# Changing a minibinder against a carboxymuconolactone decarboxylase-like protein

The starting design is a 66-residue minibinder with three helices, modelled with the first and third lying against its target, a carboxymuconolactone decarboxylase-like domain-containing protein from Sphingomonadales. Nothing here was measured: all structures and effects are computed predictions.

Target: MTGPGLAPLADGDIPESLAQVIEAWPYKLHRTLAHSPGTLLKWLPFGEHILRENTLPFREREIAILRVGWNAACAYEWGMHSMVARGGGFEDADFEALCVGAGSEHWAQAEAAIVAGVDDMQARWTISEGVWARLSEHYAPDQLVDLIWLTGNFATISLQLNALRVPLEDGLPPLPEDQPHYTRANRS

Starting design: MKYLIGIVQMLKFSAKNFKSLSKQGKKTVKENYPELEKIAKKIKKGEATKEDLKKVFKILEPIIDV

Computed backbone of the complex, before any changes:
């Protein structure tokens, strides 16, 4: 990693309080977050819960996570989650639609609402009335709350990855860049 | 097959980054190695089934999904 950022902690620099954590999650993300041991220890149970025990099904979770990473231009988050999503059944058309956005004809109505909701949250810090109505037609209150938690959690993770300049794990699929219809809600 | 590309990517990622896997992740790979090896050979022959690919996903996803 060149430029500003924090290097992931090497094994010899891991505080004893994090030894079990880093044994469980030895990825560069976790080794970089280990510069703040107390926060990492408190965040991990929540992060694992919101990822693995979310009331949204797998497909909706991965759509939301990937759209967050796309909007944030976060190659780390995109790479890890596009690999998992594809192993779980996502196809090229899904990834193309993630880069196009909510207006892609590829989406089911519920899925387009998820993408629009993520875009609203990252651009507006809320969900617009029309998008909320669309989401509410398809998802129960617990699912709506969990979508917001998921989006905020992975927006925070993308911010950490980008701001701390966390290096990529080896061999991740790249963030796509070259299509004229690709859009990001968080453009500068 | 729609799962195939992703499962191959997960297998390659796990092999390339084995030192970065958790202690439990390394144990899981070792305990399931005969099944993973069998399925990898079937993939190379074009003989892997959807059920084979779902087995690999179930084994590897908890290790690498963060």
């Amino acid at each position: 990693m060149t430029g500003p950022g924090l290097a992931p902690l090497a094994d010899g620099d891991i505080p004893e309080s994090l030894a079990q954590v880093i044994e469980a999650w030895p990825y560069k993300l976790h080794r970089t977050l280990a510069h703040s041991p107390g926060t990492l220890l408190k965040w991990l149970p929540f992060g694992e819960h919101i990822l693995r025990e979310n009331t949204l099904p797998f497909r909706e979770r991965e759509i939301a996570i990937l759209r967050v990473g796309w909007n944030a231009a976060c190659a780390y988050e995109w790479g890890m989650h596009s690999m998992v999503a594809r192993g779980g059944g996502f196809e090229d058309a899904d990834f193309e639609a993630l880069c196009v956005g909510a207006g892609s004809e590829h989406w089911a109505q519920a899925e387009a609402a998820i993408v629009a909701g993520v875009d609203d949250m990252q651009a507006r810090w809320t969900i617009s009335e029309g998008v909320w109505a669309r989401l509410s037609e398809h998802y129960a209150p617990d699912q709506l709350v969990d979508l917001i938690w998921l989006t905020g959690n992975f927006a925070t993770i993308s911010l950490q990855l980008n701001a701390l300049r966390v290096p990529l794990e080896d061999g991740l699929p790249p963030l796509p860049e070259d299509q004229p219809h690709y859009t990001r809600a968080n453009r500068s | 097959m729609k799962y195939l590309i992703g499962i191959v990517q997960m297998l390659k990622f796990s092999a390339k980054n084995f030192k970065s896997l958790s202690k439990q992740g390394k144990k899981t790979v070792k305990e399931n190695y005969p099944e993973l090896e069998k399925i990898a050979k079937k993939i190379k022959k074009g003989e892997a089934t959807k059920e084979d690919l779902k087995k690999v996903f179930k084994i590897l996803e908890p290790i690498i999904d963060v």

Binder helix 1 runs along the target's M83, R86 and G87, with the binder's F13 set among target Y27, M80, M83, E169 and L172. On helix 3, the binder's F57 covers the end of a target helix, and its E61 forms a salt bridge with target R52. The binder's tail reaches target Y27, H30 and L51.

Each mutant is compared with the template, the best design so far. All changes are in the binder.

## The target's D170 loop and binder helix 3

K16, on helix 1, rests against target D170. What does K16I do?

Result: The change is predicted to be deleterious. The mutant cannot be placed reliably on the target, so its contacts are unknown. Losing a positive charge beside an aspartate might matter in this template, but that is only a guess.

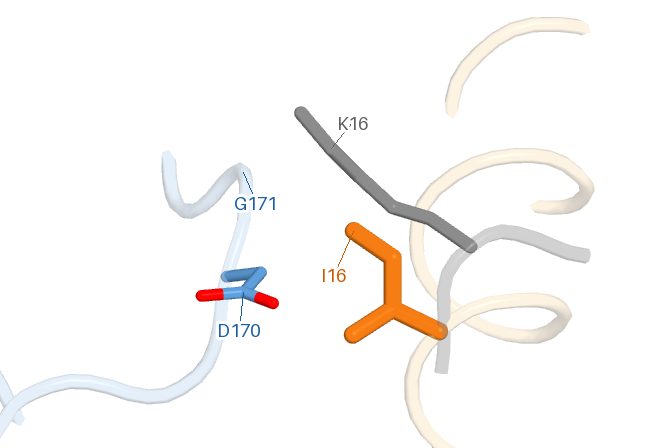
K16I overlaid on the template's pose near target D170 and G171, with the old side chain gray, the new one orange and target residues blue. In every panel, a dashed line is a polar contact in that particular model; the text follows the consensus of the predictions, so the two can differ.

P62, in helix 3, only grazes target R52. How does P62G fare?

Result: A deleterious effect is predicted, with no dependable binding position. Proline restricts the backbone while glycine frees it, so the change may loosen the approach to the binder's tail.

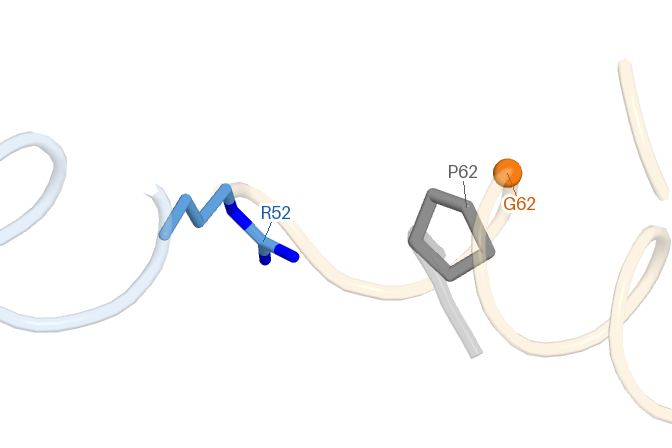
P62G overlaid on the template's pose, with target R52.

F57 lies against target F58, V84, G87 and G88. What follows from F57E?

Result: This mutant is predicted to be deleterious, and its placement is uncertain. An aromatic ring suits a patch of nonpolar side chains and glycines, whereas a carboxylate would probably give up water there without finding a partner.

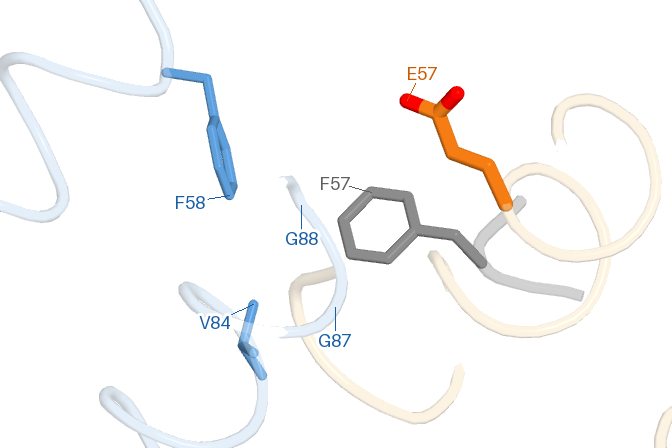
F57E overlaid on the template's pose, with target F58, V84, G87 and G88.

## Helix 1 and the loop after it

G6 sits at the edge of contact with target M83, R86 and G87, while N17 hydrogen-bonds to the backbone of target D170. What happens with G6R and N17V together?

Result: The pair is predicted to be deleterious and yields no trustworthy complex. Arginine may crowd the target helix, and valine's side chain cannot hydrogen-bond, but this mutant does not separate the two effects.

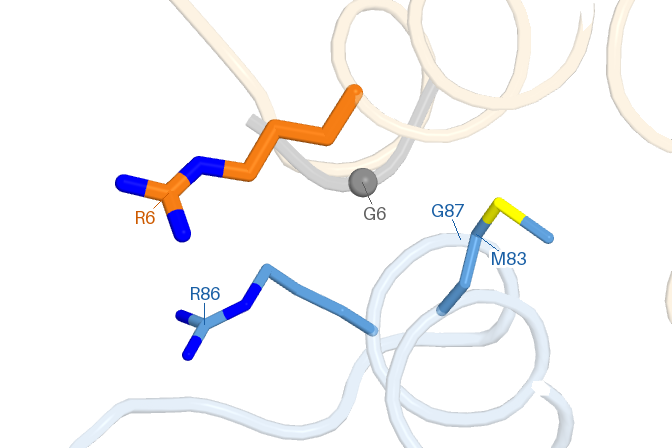
G6R overlaid on the template's pose, with target M83, R86 and G87.

Returning to K16 and its contact with target D170, what is the effect of K16R?

Result: The prediction is neutral, although the mutant's position on the target is doubtful. Arginine keeps lysine's charge and long reach, which may be why little changes.

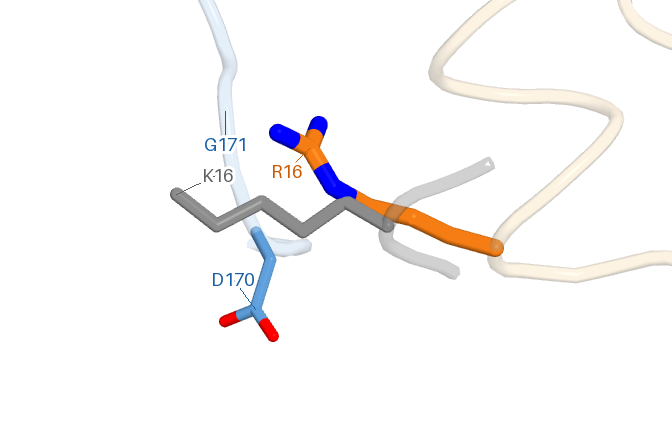
K16R, with target D170 and G171.

N17 uses its amide to bond to the backbone of target D170. How does N17Q compare?

Result: It is predicted to be deleterious, and no clear docking arrangement emerges. Glutamine carries the same amide one carbon farther out, so the hydrogen bond may depend on asparagine's exact length.

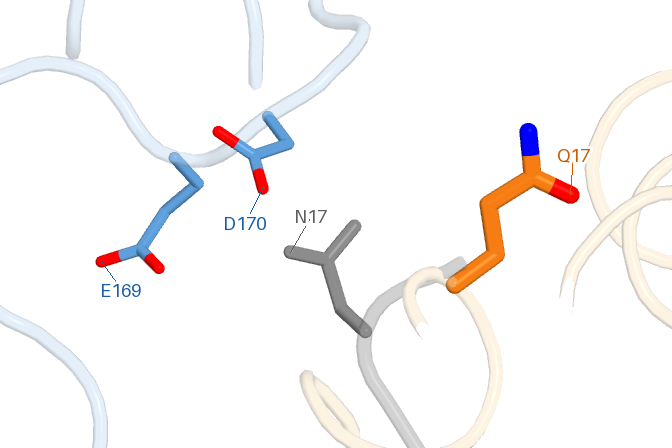
N17Q overlaid on the template's pose, with target E169 and D170.

K16 contacts target D170, and the loop residue L21 brushes target P26 and Y27. What do K16A and L21F do in combination?

Result: Together they are predicted to be neutral. A16 has no lasting contact with the target, and F21 only skims the residues that leucine did. Unless the changes offset each other, neither the lysine's charge nor extra bulk at position 21 seems to count for much.

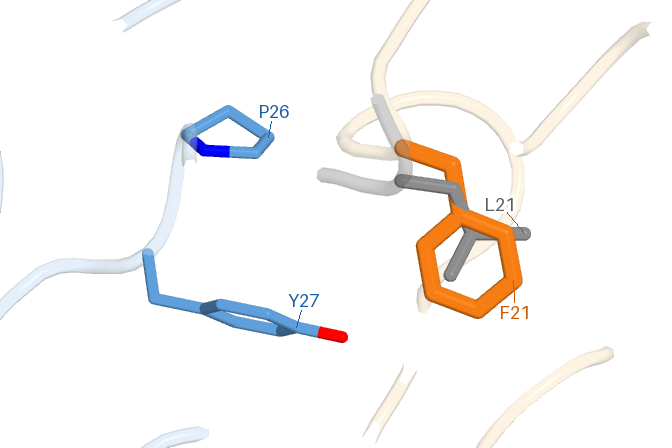
L21F, with target P26 and Y27.

I5 leans on target R86. What comes of I5V?

Result: A neutral effect is predicted, though the placement is too uncertain to read contacts from. Valine is similarly branched and nonpolar, and the missing carbon may contribute little.

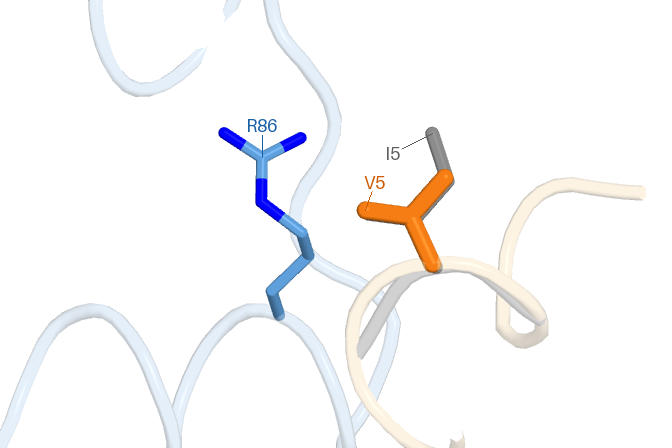
I5V, with target R86.

G6 lies just within reach of target M83, R86 and G87. How does G6L fare?

Result: The change is predicted to be deleterious, leaving no reliable position for the binder. Both mutants with a large residue here lose ground, suggesting that the helices approach too closely to admit one.

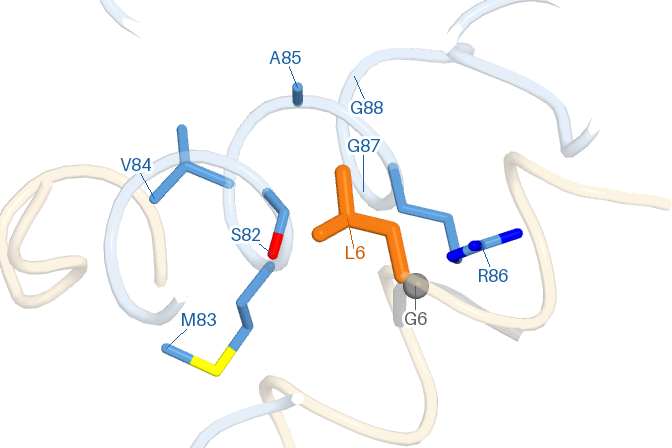
G6L overlaid on the template's pose, with the target stretch from S82 to G88.

## The binder's tail and position 16

D65 touches target L51 and V84, makes a backbone hydrogen bond to target R52, and sits near the like charge of target E62. What does D65L do?

Result: The change is predicted to be beneficial, and this mutant becomes the template. L65 keeps the bond to target R52, which needs no particular side chain, and nestles against target H81 and V84. The gain probably comes from removing repulsion with target E62 and putting a nonpolar group on a largely nonpolar surface.

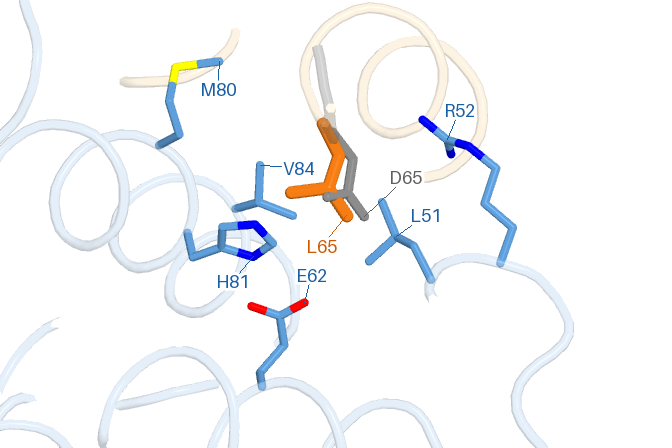
D65L, with target L51, R52, E62, M80, H81 and V84.

In the template carrying L65, K16 still rests on target D170. What is the effect of K16I here?

Result: It is predicted to be strongly beneficial and is carried forward. I16 also lies against target D170, while the backbone hydrogen bond from the binder's I63 to target Y27 disappears. These contacts do not explain the gain.

The same change was deleterious in the starting design, and the templates differ only by D65L. A simple charge argument therefore fails: the value of isoleucine here appears to depend on the rest of the binder.

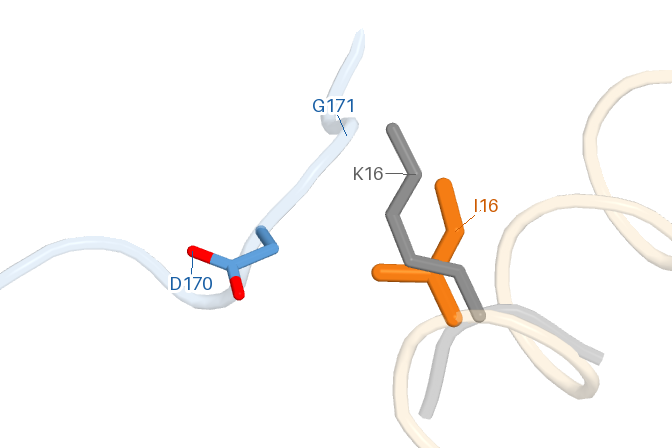
K16I, with target D170 and G171.

## The target's E23 to H30 stretch and the surrounding binder helices

L21 has only glancing contact with target P26 and Y27, and the binder's D52, on helix 3, has no consistent target contact. What happens with L21M and D52E?

Result: The pair is predicted to be beneficial, and both changes join the template. M21 just reaches target P26, and the binder's E52 stays clear of the target. Nearby, the binder's S22 leaves target P26, and its K23 exchanges a backbone-to-backbone hydrogen bond with target E23 for another backbone bond to that residue. These shifts offer no clear explanation, and neither change can be credited alone.

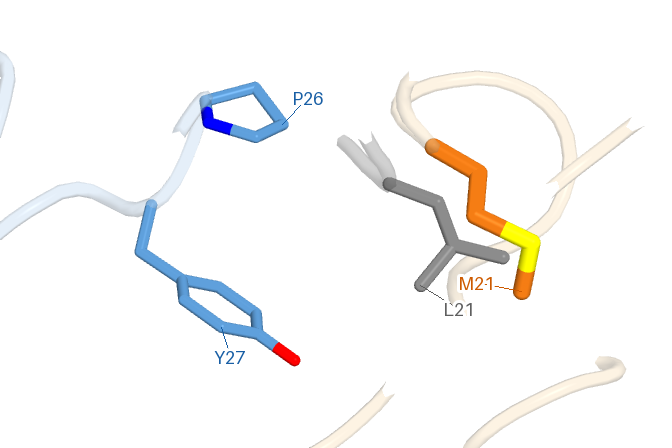
L21M, with target P26 and Y27.

The binder's K30, on helix 2, makes no sustained contact with the target. How does K30R compare?

Result: The prediction is neutral, so K30 stays. R30 is also out of contact, although the binder's M10 settles against target M83. Little effect is unsurprising when one positive residue replaces another away from the interface.

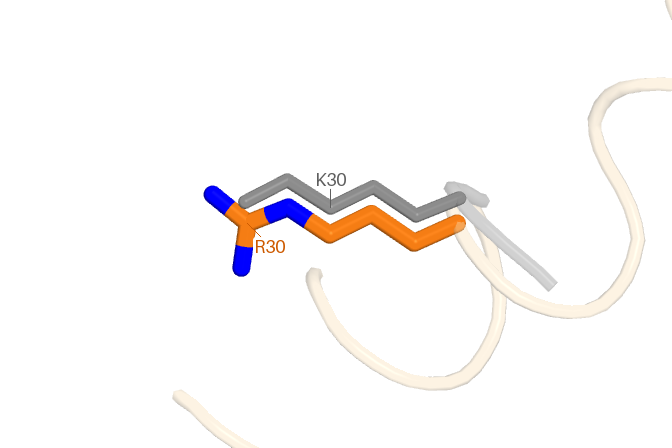
K30R, with no target residue near enough to draw.

M10, on helix 1, lightly touches target M83, V84 and G87. What follows from M10I?

Result: This change is predicted to be strongly deleterious. I10 does contact target M83, the binder's I63 regains its backbone bond to target Y27, and its L65 reaches target L51. However, the binder's Q9 and I64 both lose target M83. Isoleucine branches next to the backbone and may disturb a fit that flexible methionine allows, so new contacts alone are a poor guide.

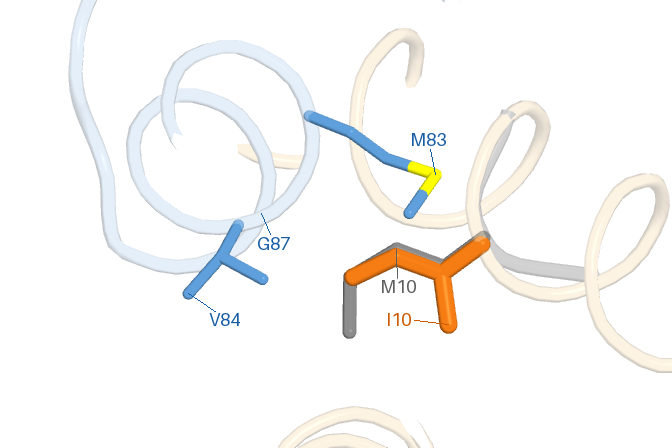
M10I, with target M83, V84 and G87.

The binder's K23 lies against target E23 and makes a backbone hydrogen bond to it, while its I63 grazes target Y27. What do K23R and I63P do together?

Result: A deleterious effect is predicted. R23 forms a salt bridge with target E23 in place of the backbone bond, and P63 remains marginal to target Y27. The binder's M10 and S22 gain contact with target M83 and P26, respectively, but its I64 comes away from target M83 and V84. A second proline directly after the binder's P62 may redirect the tail, though neither change is isolated.

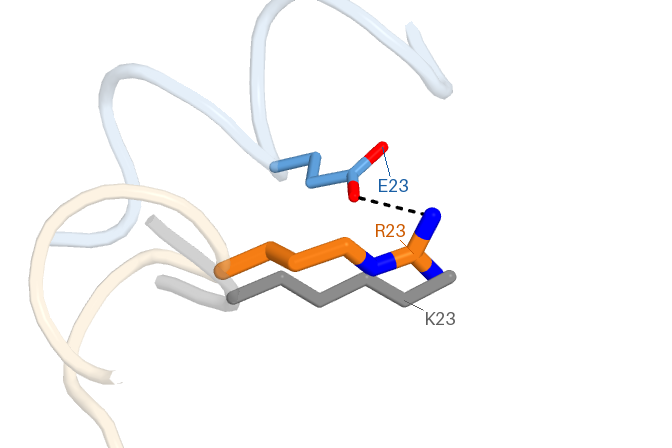
K23R, with target E23.

S14, on helix 1, has no persistent target contact. What is the effect of S14V?

Result: The change is predicted to be beneficial and is kept. V14 does not engage the target either, but the binder's V66 gains contact with target H30. Valine might improve packing within the binder, although the interface contacts cannot establish that.

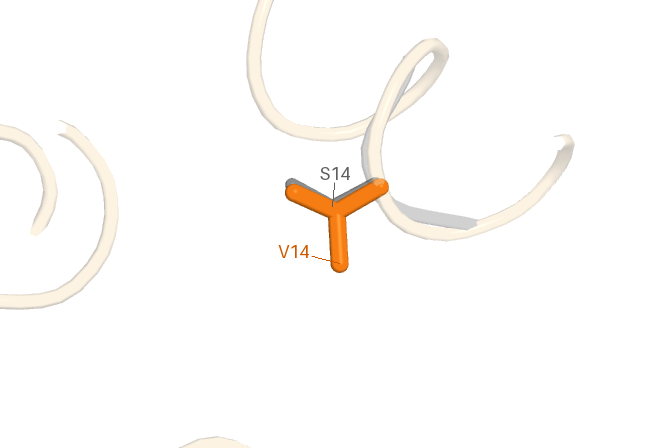
S14V, with no target residue near enough to draw.

## The whole interface

The best design carries S14V, K16I, L21M, D52E and D65L. It is predicted to be a large improvement on the start, and its interface is modelled with confidence.

Final design: MKYLIGIVQMLKFVAINFKSMSKQGKKTVKENYPELEKIAKKIKKGEATKEELKKVFKILEPIILV

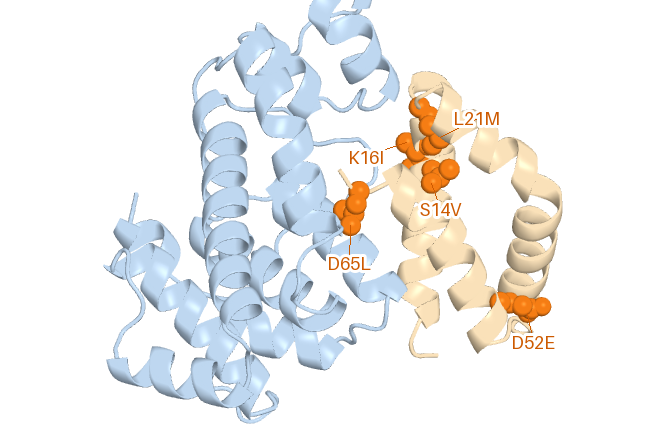
The final complex, with the target pale blue, the binder pale orange and side chains that differ from the start as orange spheres.

The predictions favor nonpolar cover for the target surface around M80, M83, V84 and G87. The binder supplies it through M10, F13, F57, I64 and L65. The direct evidence supports flexible methionine at position 10, an aromatic ring over an acid at 57, and leucine over aspartate at 65, near target E62. F13 and I64 were never varied, so their roles rest on modelled contacts.

Around this patch, the predictions favor asparagine at binder position 17 to reach the backbone of target D170. The binder's E61 and the backbone of its L65 hold target R52, while the backbone of its I64 bonds to target Y27. Isoleucine at binder position 16 is favored only once L65 is present. The binder's V14 and its M21 and E52 pair also help, without a clear explanation at the interface.

The predictions argue against bulk at binder position 6, isoleucine at 10, a longer amide at 17, acids at 57 or 65, and glycine at 62. They also disfavor combining arginine at 23 with proline at 63, despite the salt bridge this adds.